# Shaping a minibinder for a DUF6630 protein

The target was a DUF6630 family protein from Dokdonella soli, possibly a single domain of it. The site spanned a helical surface, a short strand and neighbouring loops.

Target sequence: MPIEARLLAPLCSLLGCDDADLCEEVLLAAHDPATYFERFEDDLLQRGIEEPERVSFWLALVDGLQRRGALWSFDWKDQADNLAAAMQMLAQRRGAELDWQPLASRGDEYGATSSFADAIQQILQPAELVAVWLDTESDEYPACLVEARQVDKLRGLAQQLGQRIAVLDADS

Starting 81-residue minibinder: RREQLAEFLLELVERGTSNFDGRRWRRRRRRAFDPEDFKKALERFLERFGDIFSESQLEQILQNKNFQRFLISYIEQAARR

The predicted pose of the binder on its target:
């Protein structure tokens, strides 16, 4: 299914990545999944994707953002201290130096996503950043940090691409 | 702690470059950068973040390939800037 580069480029920019190669990779996944599969086989095999027909442009975006340090995928297995470290790195990439000790001090807690989500958003608030996640219809939360004032625009762009981005919150 | 993490990450980068199965020439064409730039970026990374990782976290990082890749990617992006 063709996807529009005019929607993808501003989406990537809002997610913190003005990298033309990222958009090219995502368009490749959408329009020539066999070539994308050959190029990124190691990443796809790690996900259990063994055939080009299972490649999606949305997963390619998630993987491309993570390869660039702009996204971290977490799930119920992530401990609070590891999540805090990842969030600190994502925030620093945005130029925000924040105190992640309120999350990090919870150590090896395995939390309901709601508990971690609230802590993350509270820590981000002074920097006017919000944690969002790209819904891949899986048990992962591929998370990015975005400017709070641009969340609605970001979600609108994702919707035009037939995809969902959500704010990381108690109902996530 | 910092030295252990640094040595581990350097080994991962070296191992990753030796696993260029079937796509080696494409990856080399798109991304060629000086290994010394990576070492400098790694050093700056450890200055900024080296103390946020507990001993327990380092052990878990050694078992988490996705987190390892995230760290390497983060450092590589810094090296390109």
């Amino acid at each position: 299914m063709p996807i529009e580069a005019r929607l993808l480029a501003p989406l990537c920019s809002l997610l913190g990545c003005d990298d033309a190669d990222l958009c090219e990779e995502v368009l490749l996944a959408a329009h020539d999944p066999a070539t994308y599969f050959e190029r990124f086989e190691d990443d796809l095999l790690q996900r259990g994707i063994e055939e080009p027909e299972r490649v999606s442009f949305w997963l390619a975006l998630v993987d491309g953002l993570q390869r660039r340090g702009a996204l971290w995928s977490f799930d119920w297995k992530d401990q609070a201290d590891n999540l805090a470290a990842a969030m600190q790195m994502l925030a620093q990439r945005r130029g925000a130096e924040l105190d992640w000790q309120p999350l990090a001090s919870r150590g090896d807690e395995y939390g309901a996503t709601s508990s971690f989500a609230d802590a993350i958003q509270q820590i981000l608030q002074p920097a006017e950043l919000v944690a969002v996640w790209l819904d891949t219809e899986s048990d992962e939360y591929p998370a990015c940090l975005v400017e709070a004032r641009q969340v609605d625009k970001l979600r609108g762009l994702a919707q035009q691409l037939g995809q969902r981005i959500a704010v990381l919150d108690a109902d996530s | 702690r910092r030295e252990q993490l640094a040595e581990f990450l350097l080994e991962l980068v070296e191992r990753g470059t030796s696993n260029f199965d079937g796509r080696r020439w494409r990856r080399r064409r798109r991304r060629a950068f000086d290994p010394e730039d990576f070492k400098k970026a790694l050093e700056r990374f450890l200055e900024r973040f080296g103390d946020i990782f507990s001993e327990s976290q380092l052990e878990q990082i050694l078992q988490n390939k996705n987190f390892q890749r995230f760290l390497i990617s983060y450092i590589e992006q810094a090296a390109r800037r």

Every structure and binding effect described here was computed, not measured.

## Around target Gln88 and Met89

The first design, F45L + R48S + S73G, was a far better predicted binder than the start, which had no reliable placement on the target. Binder Leu45 now rested against target Met89, while binder Ser48 hydrogen-bonded to Gln88 and Gln92. Binder Gly73 only grazed target residues 67–69. Smaller side chains may have let the helices approach, though no single mutation could be credited. This became the best design so far.

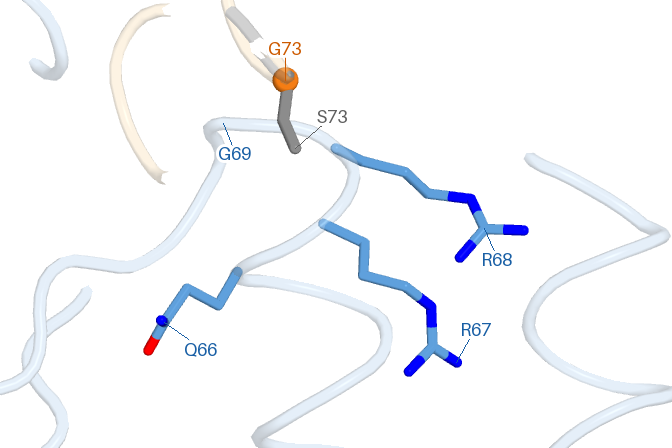
S73G near target Gln66, Arg67, Arg68 and Gly69, with the old side chain gray, the new one orange and the target blue. These views use one predicted model apiece and draw its polar contacts as dashes; the text follows the consensus of the predictions, so the two can differ.

R24M + F49I + F67L brought a large predicted loss, and the model could no longer place the binder. Binder Arg24 had lacked a steady partner, but Phe49 had covered target Ala85, Gln88 and Met89, and Phe67 had touched Trp72, Ala85, Ala86 and Met89. Trimming both rings probably left this largely nonpolar patch underfilled.

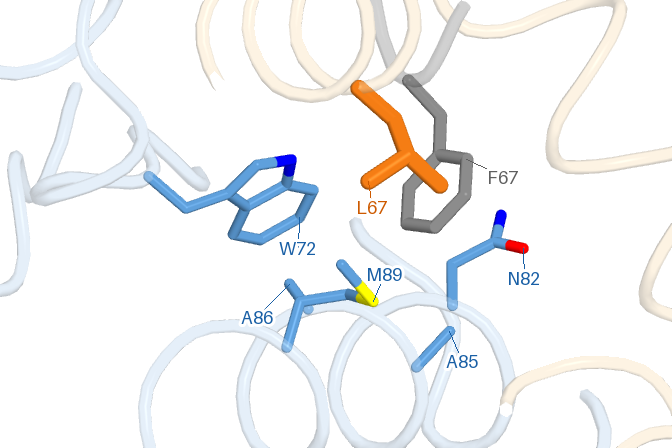
F67L beside target Trp72, Ala85, Ala86 and Met89.

## Between target Trp72 and Leu90

With N66Q + F70Q + Q77E, the modelled interaction got much weaker and no convincing pose remained. Binder Asn66 had leaned on target Trp72, and Gln77 on Arg68. Binder Phe70 had nestled among target Gly69, Leu71, Trp72, Ala86, Met89 and Leu90. Burying a polar amide in those oily surroundings was the likeliest cost.

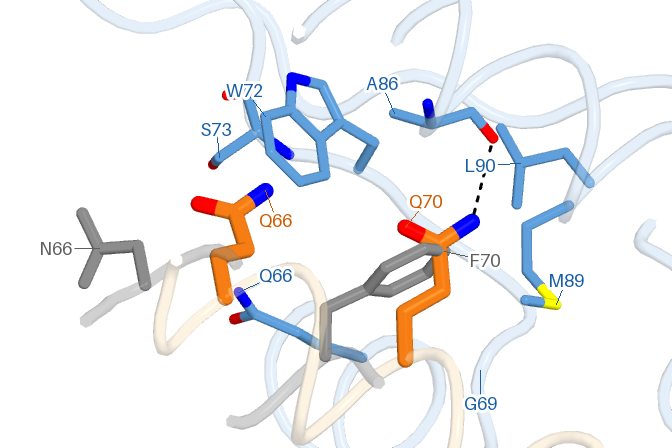
F70Q and N66Q with target Trp72, Ser73, Met89 and Leu90.

F49V + F70D also made a far poorer predicted binder, without a settled position. Both binder rings had pressed on target Met89. Valine has less reach, and aspartate pays heavily to shed water, so either could have been responsible.

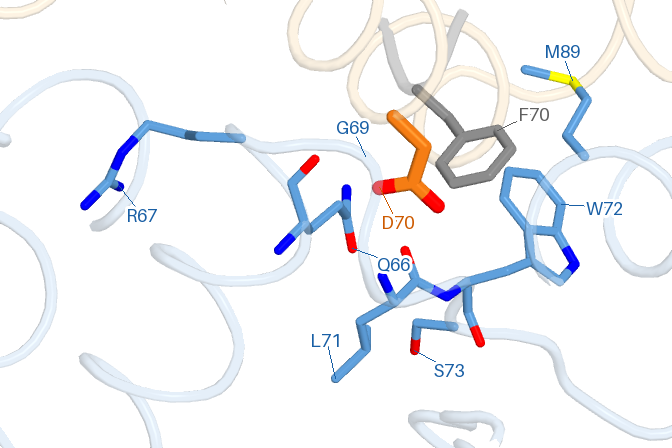
F70D, laid onto the earlier design's pose, near target Leu71, Trp72 and Met89.

Predicted affinity decreased with Q60H + F70L. Binder His60 hydrogen-bonded to target Gln79 and Asn82, where Gln60 had only brushed the surface. However, binder Leu70 lost the ring's contacts with target Leu71 and Leu90, and binder Tyr74 lost its packing on Gly69 and its hydrogen bond to the Met89 backbone. Leucine seemed to have suitable chemistry but too little bulk.

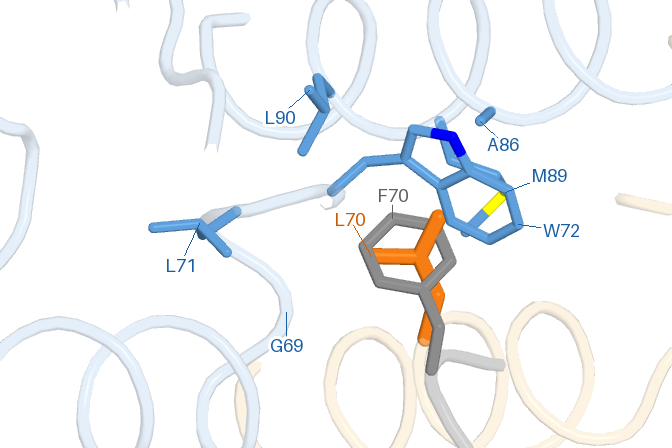
F70L among target Leu71, Trp72, Met89 and Leu90.

A large predicted loss followed I52T + F67L + F70Y, leaving the binder's placement uncertain. Binder Ile52 had scarcely met the target, whereas Phe67 and Phe70 had shared target Trp72, Ala86 and Met89. The shorter leucine or tyrosine's added hydroxyl may have disturbed that packing.

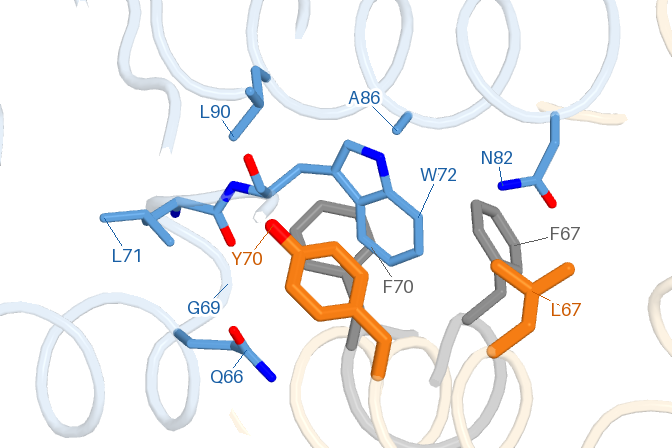
F70Y and F67L, laid onto the earlier design's pose, near target Trp72, Ala86 and Leu90.

S48E + F70L was a much poorer predicted binder and had no dependable pose. Binder Leu70 had still docked when paired with His60, which cast suspicion on Glu48. Its long, charged side chain may not have fitted where serine had bonded to target Gln88 and Gln92.

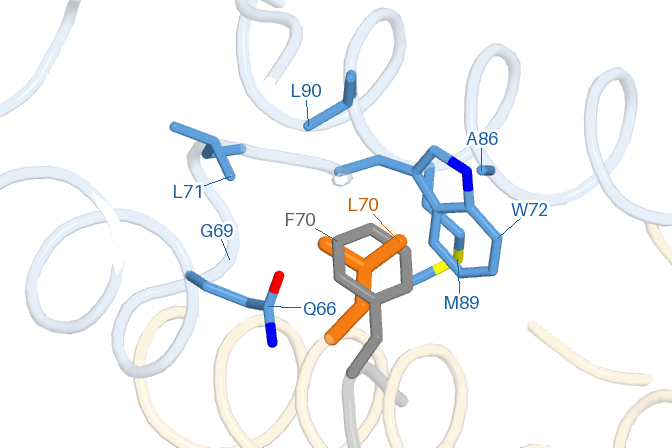
F70L beside target Gly69, Trp72, Met89 and Leu90.

## Target residues 98–101 and the adjacent helix

I52Q + N66Q gave a predicted gain and was carried forward. Where binder Ile52 had only skimmed the target, Gln52 hydrogen-bonded to the backbone of Leu98 and Trp100 and lay against Asp99. Binder Gln66 kept the contact with target Trp72 and added a bond to the Ser73 backbone. Glutamine's long reach and amide tip apparently suited these exposed backbone groups, outweighing contacts lost by binder Ser48, Phe53 and Phe70. The earlier loss involving N66Q therefore probably came from its companions.

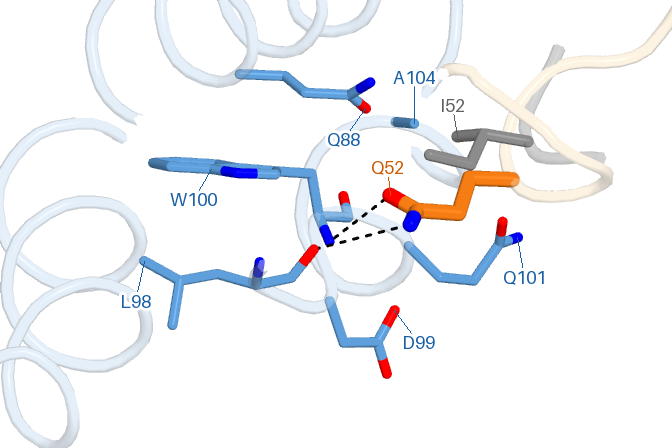
I52Q beside target Leu98, Asp99, Trp100 and Gln101.

Predicted affinity fell sharply with R24M + F53T, and the pose became unreliable. Binder Arg24 had by now formed a salt bridge with target Asp42, while Phe53 had covered Ala84, Ala85 and Ala104. Methionine lacks the charge and threonine the broad face, so either change could have mattered.

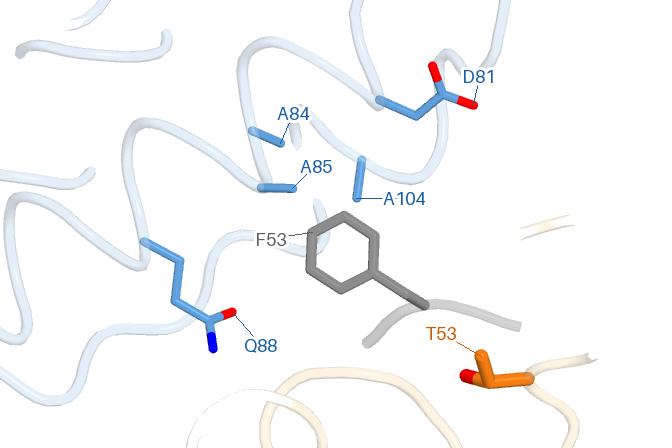
F53T, laid onto the earlier design's pose, near target Ala84, Ala85 and Ala104.

The modelled interaction got stronger with W25I + F49L, which became the best design so far. Binder position 25 had no steady contact before or after, and Leu49 touched target Ala85, Gln88 and Met89 just as phenylalanine had. Nearby, binder Ser48 regained a hydrogen bond to target Gln88, Phe53 returned to Asp81, and the Gln52 backbone bonded to Gln101. Leucine may have let the helix settle, though Ile25 could have helped indirectly.

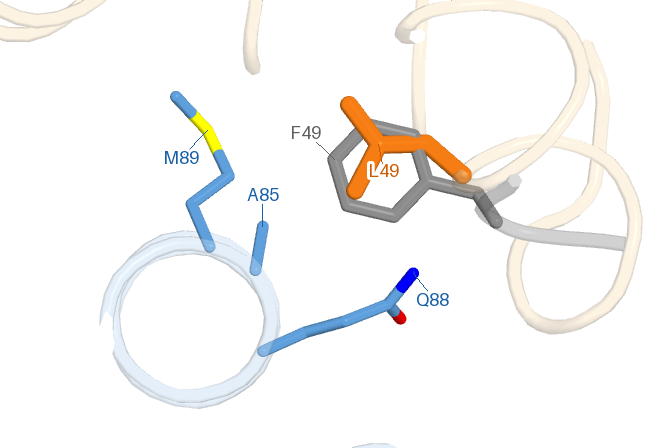
F49L against target Ala85, Gln88 and Met89.

S48A + I61V + F70Y produced a large predicted loss and no trustworthy pose. Alanine removed binder Ser48's hydroxyl beside target Gln88 and Gln92, and valine shortened a side chain that had packed on Asp81, Asn82 and Ala85. Binder Tyr70 again brought a polar group into a nonpolar spot. Their effects could not be separated.

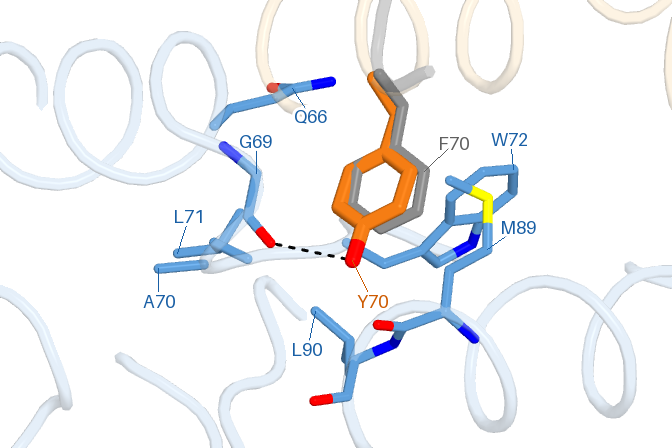
F70Y near target Gly69, Trp72, Met89 and Leu90.

D21E + Q52L was a poorer predicted binder. Binder Leu52 packed against target Gln88, Trp100, Gln101 and Ala104, but could not make glutamine's side-chain hydrogen bonds. Binder Glu21, unlike the unengaged aspartate, approached the like charge of target Asp42. The salt bridge from binder Arg80 to target Asp19 also disappeared.

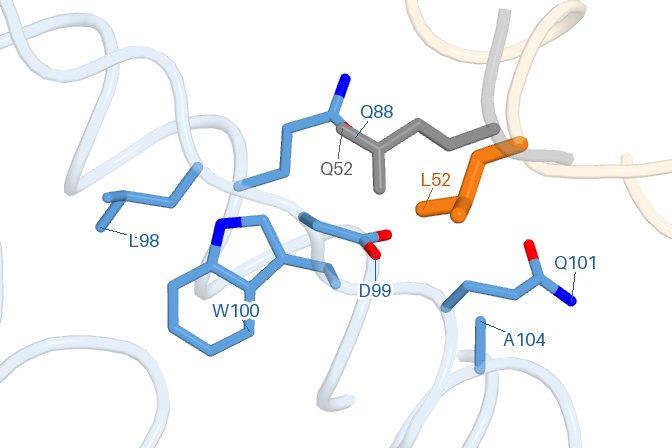
Q52L beside target Gln88, Leu98, Trp100 and Gln101.

## The periphery and the target loop

K39R + E43D left predicted affinity essentially unchanged and was not kept. Both mutations preserved charge, and neither binder position had a steady target contact before or after.

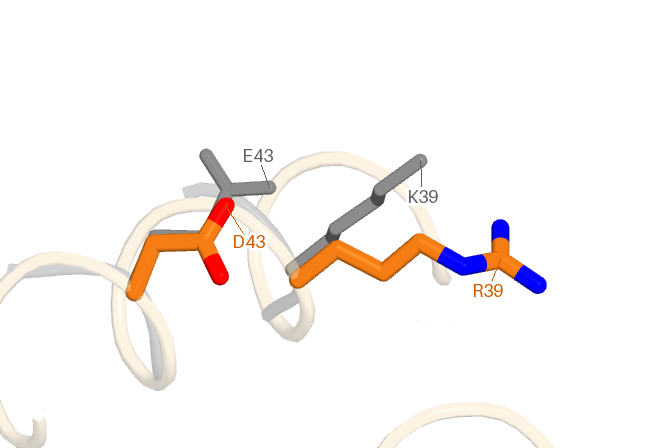
K39R and E43D, with no target residue close enough to draw.

With L12I + D21E + Q52L, the modelled interaction got weaker. Binder positions 12 and 21 had no steady contacts, and Leu52 touched only target Gln88. Binder Gln66 also lost its bond to target Ser73. Since the loss recurred without the charge repulsion, the missing amide at 52 looked like the shared cause.

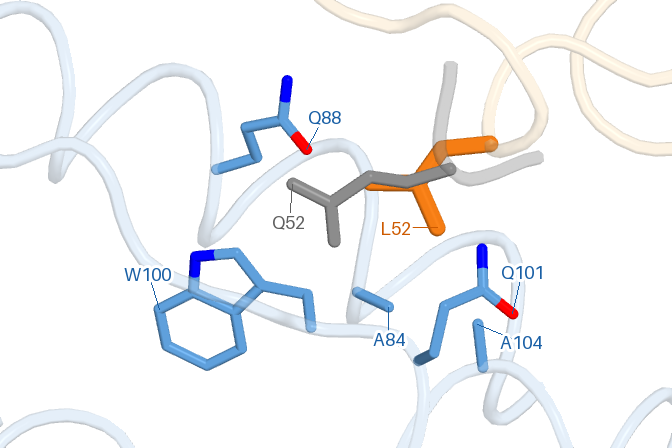
Q52L, with the old binder laid onto the new pose, near target Gln88, Trp100 and Gln101.

Predicted affinity decreased greatly with R29K + S48G + Q52F. Binder position 29 remained uninvolved. Binder Gly48 merely grazed target Gln88, and Phe52 lay on Gln88 and Asp99 without bonding to the loop. Losing the hydrogen bonds at both positions probably explained the drop, and glycine may also have loosened the helix.

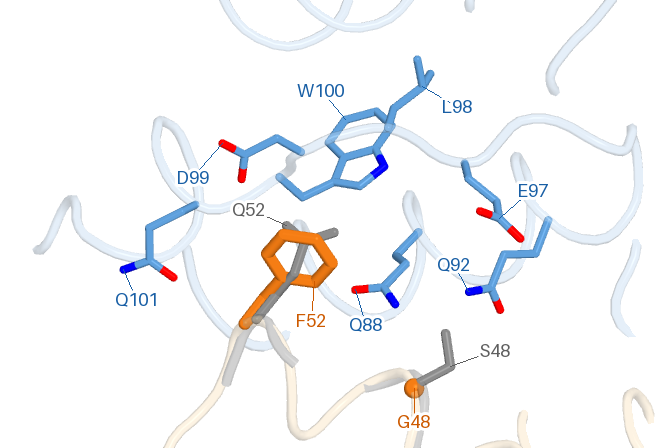
Q52F and S48G near target Gln88, Gln92, Asp99 and Trp100.

## What the target wants

The best design overall carried W25I + F45L + R48S + F49L + I52Q + N66Q + S73G. It was a far better predicted binder than the start, with a confidently modelled interface.

Final sequence: RREQLAEFLLELVERGTSNFDGRRIRRRRRRAFDPEDFKKALERLLESLGDQFSESQLEQILQNKQFQRFLIGYIEQAARR

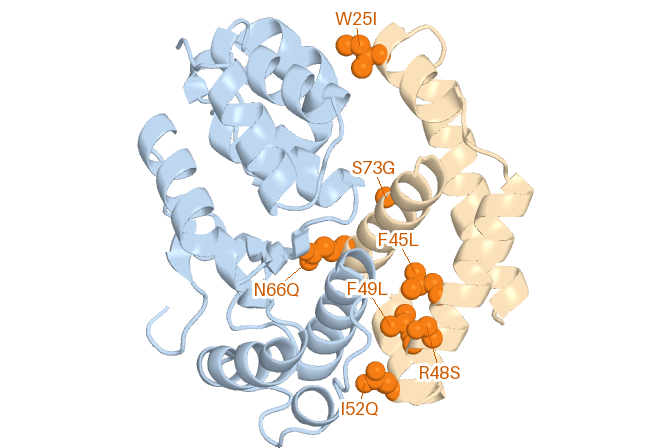
The final complex, with the target pale blue, the binder pale orange and side chains that differ from the start as orange spheres.

The predictions favored a hydrophobic centre around target Met89, built from binder Leu45, Leu49, Phe67, Phe70, Leu71 and Tyr74. Binder Phe53 and Ile61 extended it over target Ala85.

Around it, they favored neutral hydrogen bonders: a small serine at binder 48 for target Gln88 and Gln92, and glutamines at 52 and 66 for exposed target backbone. Binder Gln77 and Arg80 also engaged target Asp19, though neither was tested alone.

The predictions argued against replacing binder Phe70, whether with something smaller, polar or charged, and against shrinking Phe53 or Phe67. They also disfavored swapping out Ser48 or making position 52 hydrophobic. Because mutations always came in groups, these preferences remain inferences.